A binder for this site on the phosphohistidine phosphatase SixA must accommodate two kinds of chemistry at once. Nonpolar side chains and exposed loop backbone lie alongside acidic and basic residues, so covering the greasy surface also means dealing with charges that are costly to remove from water.

The target sequence is: MQLIIMRHGEAGRHSLDHERELTEVGRKQAANVAEKIAQSDSKPSVIWCSPYIRARQTAAIVGDILGVPVKEKSFITPDDDPGRCLDALLENKESPLMLVSHMPLVGSLTTLLSDGHRNGMPFMTAQAVVLDMPVVGPDCATLKTQFLP

The starting design, a helical minibinder of 87 residues, is: MSEKERIAVDNFAAYLDLVAEKRKVLVAEALEFLEKIQDYLEKLLNSGKYSKDDPDYKRLKAIKKNAKKLYKEMKKLQKEEKKKKSQ

All structures and binding effects described here are computed rather than measured.

The starting design engages the site mainly through its first two helices. The first runs from the target's Glu91 and Lys93 to the target loop spanning Val135 to Cys140. The second meets the target's Leu86, Asp87, Leu90 and Arg118, as well as part of that same loop. Each candidate carries one substitution and is compared with the current lead, which at the outset is the starting design.

Our model suggests that F33I greatly hinders recognition of the target. Phe33, on the binder's second helix, rests against the target's Leu86, Leu90, Gly137 and Pro138, joining a helix and a loop through one aromatic ring. Isoleucine retains only Pro138, and a new contact between the binder's Leu18 and the target's Cys140 does not compensate. The shorter, branched side chain is still hydrophobic but apparently cannot span this surface.

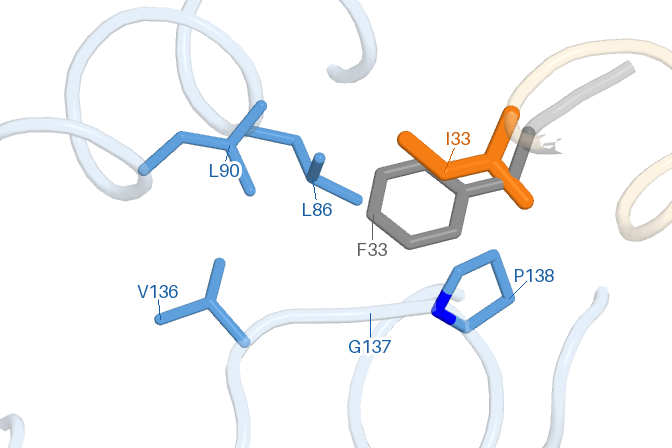
F33I beside the target's Leu86, Leu90, Gly137 and Pro138, with the old side chain in gray, the new one in orange and target residues in blue. Each close-up shows one of several predicted models, with close polar atoms joined by dashes; the text goes by what most predictions agree on, which may be fewer bonds.

According to the prediction, N11W makes the binder far worse at holding the target. Asn11, on the first helix, lies against the target's Val136 and hydrogen bonds to its backbone. Tryptophan instead meets the target's Pro122 and Met124 and bonds to Gln127. Meanwhile, the binder's Lys4 and Ile7 leave the target's Glu91, and its Lys22 loses a hydrogen bond to the backbone of Asp139. Such scattered changes suggest that the bulky indole displaces the binder.

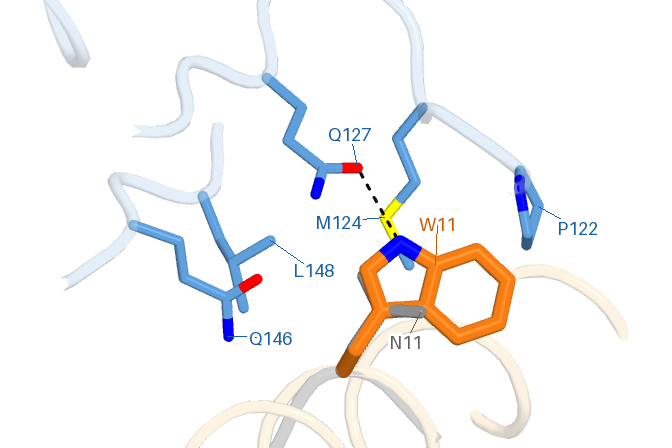
N11W near the target's Pro122, Met124 and Gln127, with the old binder laid onto the new pose.

The modelled interaction between the target and the I7L variant is essentially unaffected. Ile7, on the first helix, touches the target's Glu91 and Lys93. Leucine keeps only Lys93, while the binder's Asn11 picks up the target's Leu90. Either isomer seems adequate against these flexible side chains, and the starting design remains the current lead.

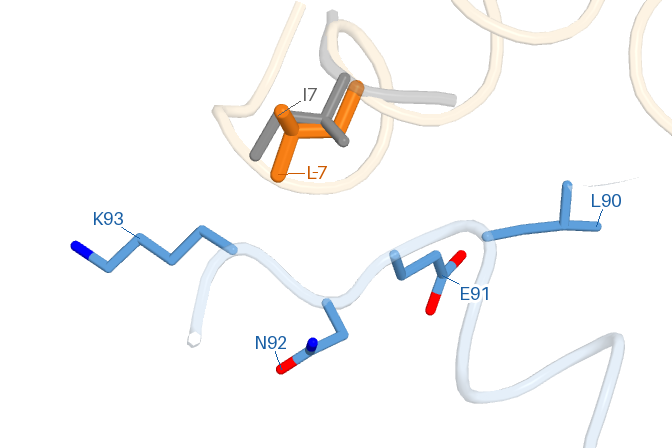
I7L with the target's Leu90, Glu91, Asn92 and Lys93.

The short version for F33L: likely much worse binding. The model cannot place this candidate reliably on the target, so nothing can be said about which of the ring's contacts with Leu86, Leu90, Gly137 and Pro138 survive. Together with F33I, the result suggests that the position needs the reach and flat face of phenylalanine as well as its hydrophobicity.

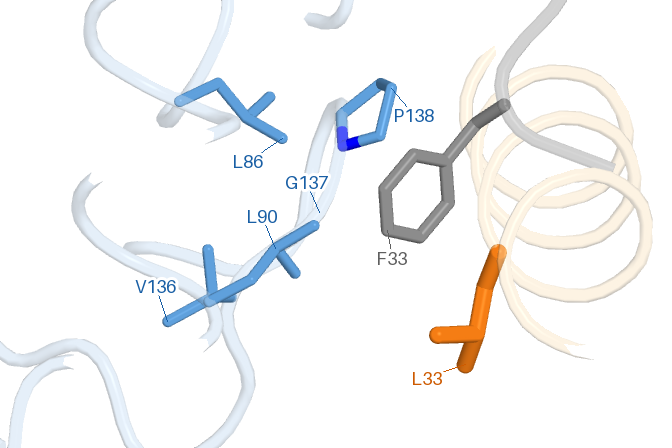
F33L laid onto the earlier design's pose, beside the target's Leu86, Leu90, Gly137 and Pro138.

Our model suggests that K4S enhances recognition of the target. Lys4, near the start of the first helix, touches the target's Glu91 without forming a salt bridge, and serine preserves that contact. Elsewhere, the binder's Leu26 loses contact with the target's Gly116. These changes do not explain the gain, although a long, charged side chain with no ionic partner may simply be a burden here. This candidate becomes the current lead.

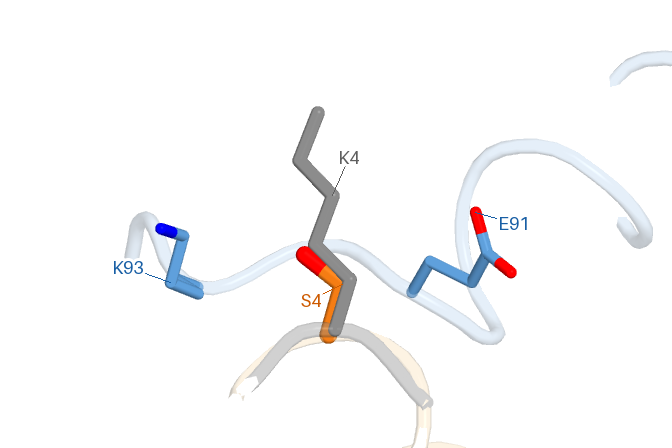
K4S with the target's Glu91 and Lys93.

According to the prediction, K36R makes the binder worse at holding the target. Lys36, on the second helix, forms a salt bridge with the target's Asp87. Arginine keeps the bridge and adds contact with the target's Gly83, but also brings its positive charge close to the target's Arg118. Repulsion between the two guanidinium groups may outweigh the added packing.

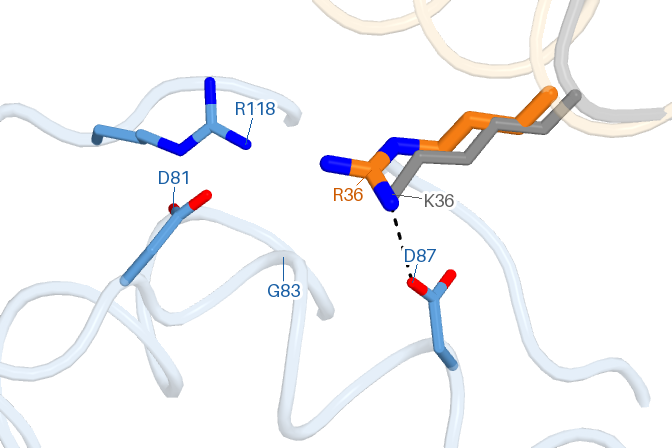
K36R among the target's Gly83, Asp87 and Arg118.

The modelled interaction between the target and the Y15G variant suffers severely. Tyr15, on the first helix, covers Val135, Gly137, Pro138 and Cys140 of the target loop, and with glycine in its place no dependable bound arrangement emerges. The substitution removes a broad aromatic surface and introduces a residue that tends to destabilize helices. Either effect could contribute, and this candidate cannot separate them.

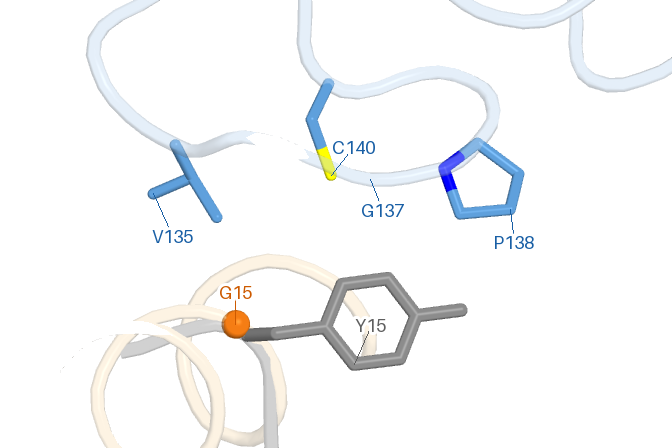
Y15G facing the target's Val135, Gly137, Pro138 and Cys140.

The short version for K36Q: likely worse binding. Glutamine replaces the lysine's salt bridge to the target's Asp87 with a hydrogen bond to the same residue. A neutral amide generally attracts a carboxylate less strongly than an ammonium group does, but this comparison alone does not establish charge as the cause. The current lead keeps Lys36.

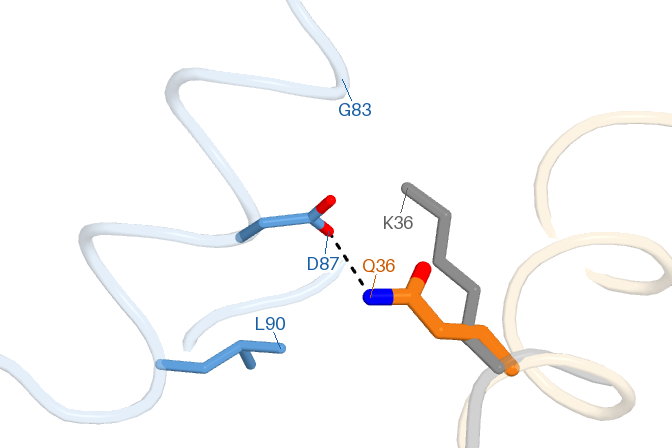
K36Q with the target's Gly83, Asp87 and Leu90.

Our model suggests that V25P improves recognition of the target. Position 25 lies in the loop between the binder's first two helices, and neither valine nor proline makes persistent contact with the target. The differences appear elsewhere: the binder's Tyr15 gains a hydrogen bond to the backbone of the target's Pro138, its Leu18 reaches Pro134, and its Glu32 gives up a salt bridge with Arg118. Proline restricts backbone rotation and may shape the turn so that the first helix sits better against the target loop. The current lead now carries both K4S and V25P.

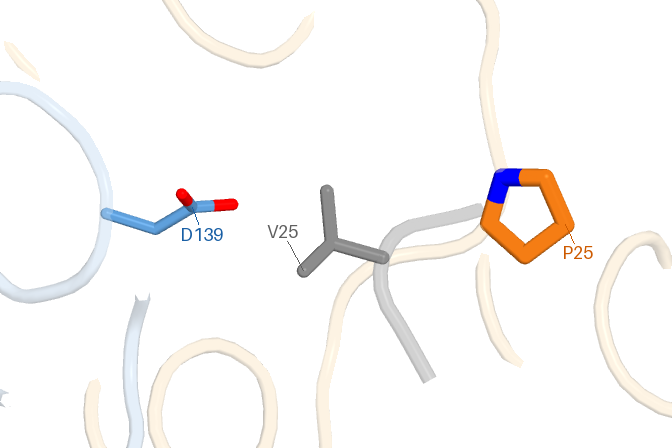
V25P near the target's Asp139.

According to the prediction, A8V leaves the binder no better or worse at holding the target. Ala8, on the first helix, only grazes the target's Leu90 and Glu91, whereas valine presses against both. The binder's Glu3 also gains packing against the target's Lys93, but Ser4 loses Glu91, and Ile7 loses Glu91 and Asn92. The extra bulk appears to trade one set of contacts for another, and alanine stays.

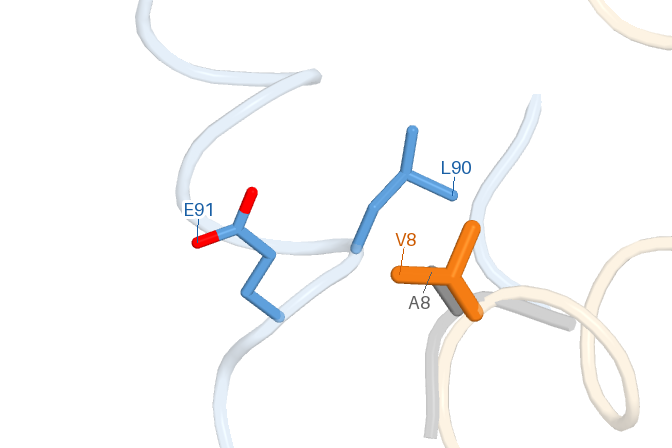
A8V against the target's Leu90 and Glu91.

The modelled interaction between the target and the Y40R variant is largely unchanged. On the second helix, Tyr40 hydrogen bonds to the target's Glu91. Arginine converts this into a salt bridge, while the binder's Ile7 loses the target's Asn92. An exposed ion pair competes with water, which may be why it offers no advantage, and tyrosine is retained.

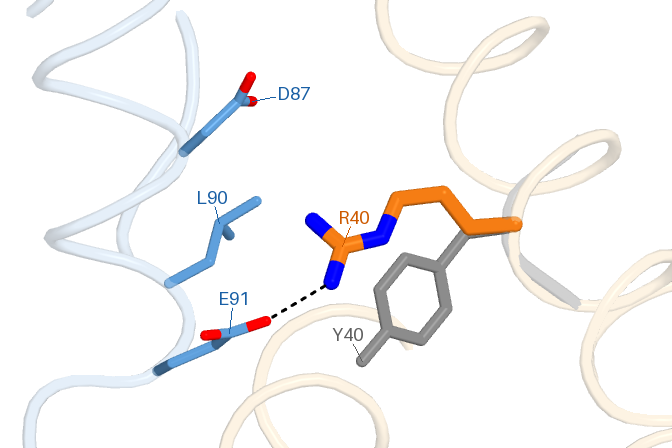
Y40R with the target's Asp87, Leu90 and Glu91.

The short version for K84A: likely no change in binding. The binder's Lys84 sits near the end of the third helix, and neither it nor alanine has a lasting contact with the target. Removing a charge away from the interface seems to matter little, and the current lead stands.

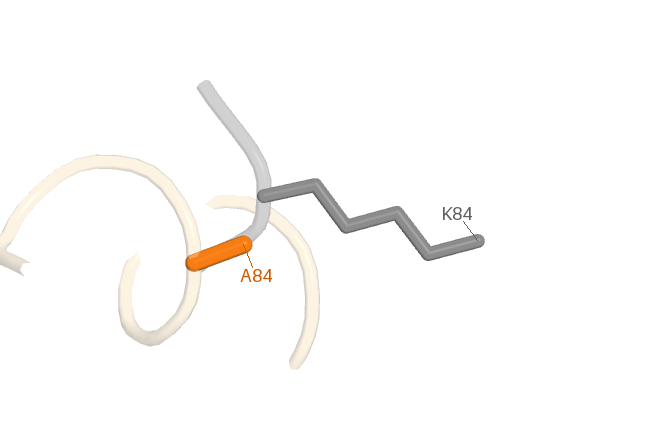
K84A, with no target residue close enough to be drawn.

Our model suggests that L70V does not appreciably affect recognition of the target. Leu70 also belongs to the binder's third helix and, like the valine replacing it, does not engage the target. Valine is smaller and less suited to helices, but any effect on the fold does not show in the predicted binding. The substitution is not carried forward.

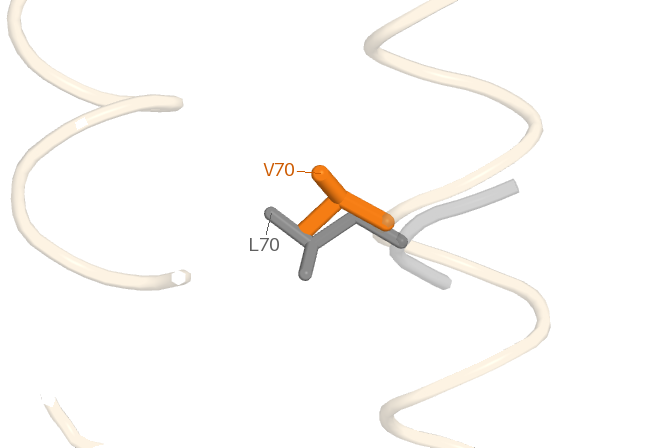
L70V, with no target residue in drawing range.

According to the prediction, S4P makes the binder neither better nor worse at holding the target. Proline touches the target's Glu91 just as serine does, so the serine hydroxyl appears dispensable. Proline is often tolerated in the first turn of a helix, where the backbone amide has no helical hydrogen bond to make. The current lead keeps serine.

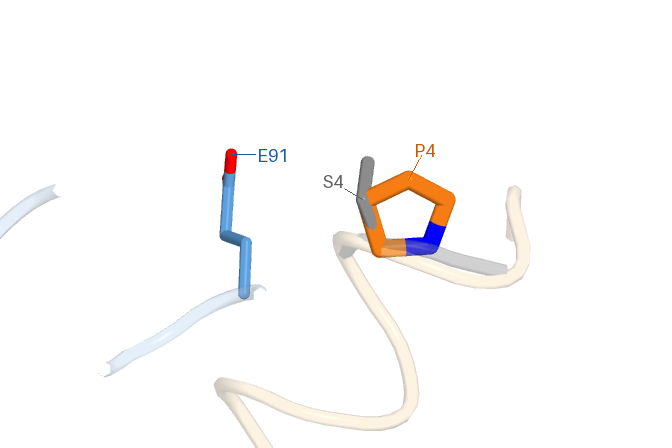
S4P beside the target's Glu91.

The modelled interaction between the target and the L18Y variant is about the same as for the current lead. Leu18, on the first helix, contacts the target's Pro134 and Val135, and tyrosine extends this to Cys140. However, the binder's Tyr15 loses its packing and backbone hydrogen bond with the target's Pro138, and its Lys22 loses the salt bridge with Asp139. The larger ring seems to gain surface at its neighbours' expense, and leucine stays.

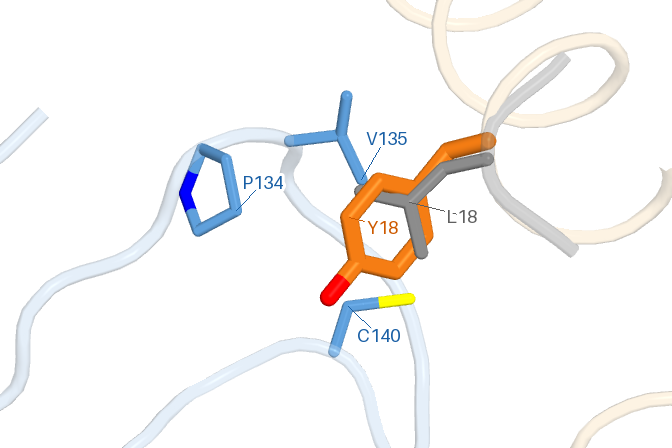
L18Y against the target's Pro134, Val135 and Cys140.

The short version for E29K: likely far worse binding. Glu29, on the second helix, nestles against the target's Leu112, Gly116, Arg118 and Pro138 and forms a salt bridge with Arg118. Lysine keeps Gly116 but otherwise turns to the target's Asp115, touching it and bonding to its backbone, and pairs with Asp139. The binder's Glu32 regains its bridge to Arg118, yet Tyr15 loses its hydrogen bond to Pro138, Leu18 loses Pro134, and Ile7 loses Asn92. The new ion pairs apparently cannot replace an acid that fits this niche in both shape and charge.

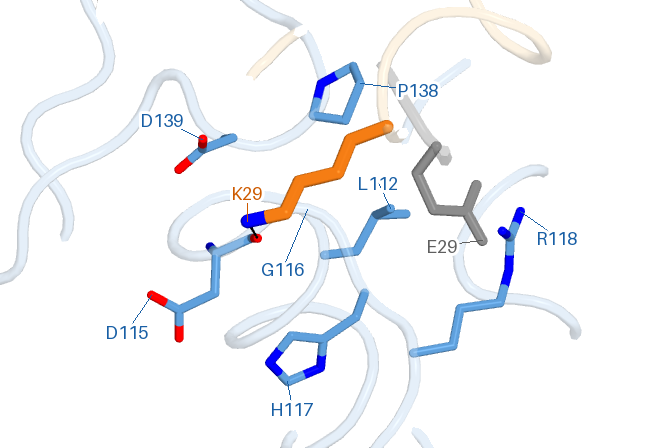
E29K among the target's Leu112, Asp115, Gly116, Arg118, Pro138 and Asp139.

Our model suggests that S4T has little effect on recognition of the target. Threonine adds a methyl group and maintains the contact with the target's Glu91. Since serine, proline and threonine perform alike, the earlier gain probably comes from removing lysine rather than from anything specific to serine. The current lead is unchanged.

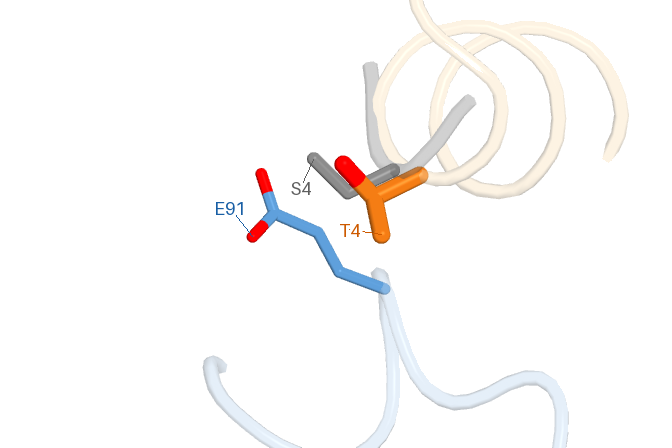
S4T beside the target's Glu91.

According to the prediction, K36E leaves the binder about as good at holding the target. Glutamate abolishes the salt bridge with the target's Asp87 and places a like charge near it, so the contacts do not account for this outcome. Arginine and glutamine both fared worse than lysine, although they were tested before V25P was adopted. No simple rule of charge fits the series, and the Lys36 bridge cannot be considered essential. Lysine is retained.

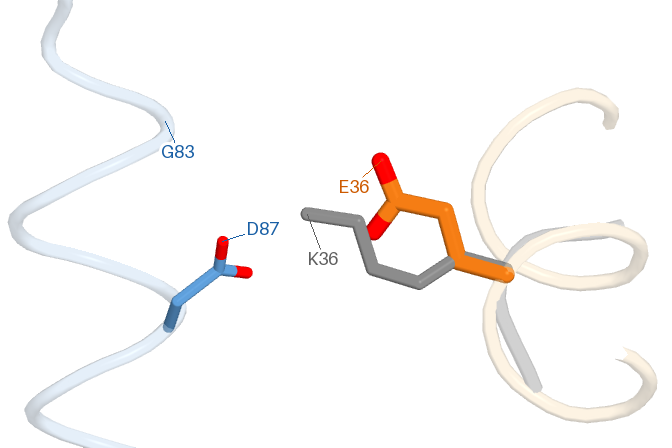
K36E with the target's Gly83 and Asp87.

The best design overall carries K4S and V25P. It has a confidently modelled interface and is predicted to bind far better than the starting design. Its sequence is: MSESERIAVDNFAAYLDLVAEKRKPLVAEALEFLEKIQDYLEKLLNSGKYSKDDPDYKRLKAIKKNAKKLYKEMKKLQKEEKKKKSQ

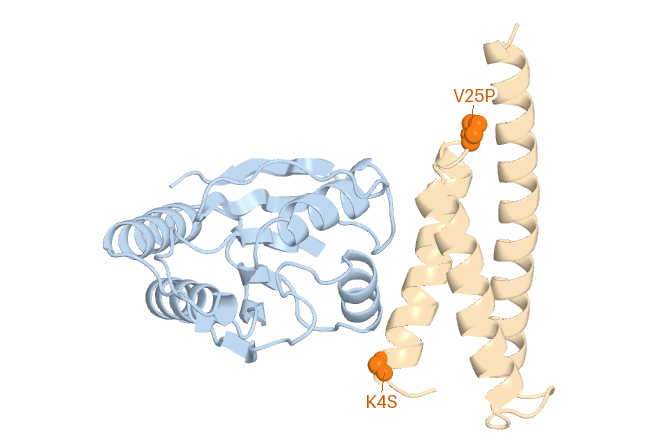
The final complex, with the target in pale blue, the binder in pale orange and the side chains that differ from the start as orange spheres.

For this target, the predictions favor an interface built on binder positions 11, 15, 29 and 33. Phenylalanine at 33 spans the target's Leu86, Leu90, Gly137 and Pro138, while tyrosine at 15 covers the loop from Val135 to Cys140. Asparagine at 11 offers a compact polar partner for the backbone of the target's Val136, and glutamate at 29 combines close packing with a salt bridge to the target's Arg118. Around these, the predictions favor a small, uncharged residue at 4 and proline at 25, in the binder's connecting loop.

The changes to avoid are leucine or isoleucine at 33, glycine at 15, a bulky tryptophan at 11 and charge reversal at 29. At 36, lysine or glutamate appears acceptable, whereas arginine and glutamine are disfavored. Binder positions 7, 8, 18, 40, 70 and 84 tolerate the substitutions tested without predicted benefit. Added bulk or a new salt bridge is therefore no assurance of better predicted binding, particularly when existing contacts are lost in exchange.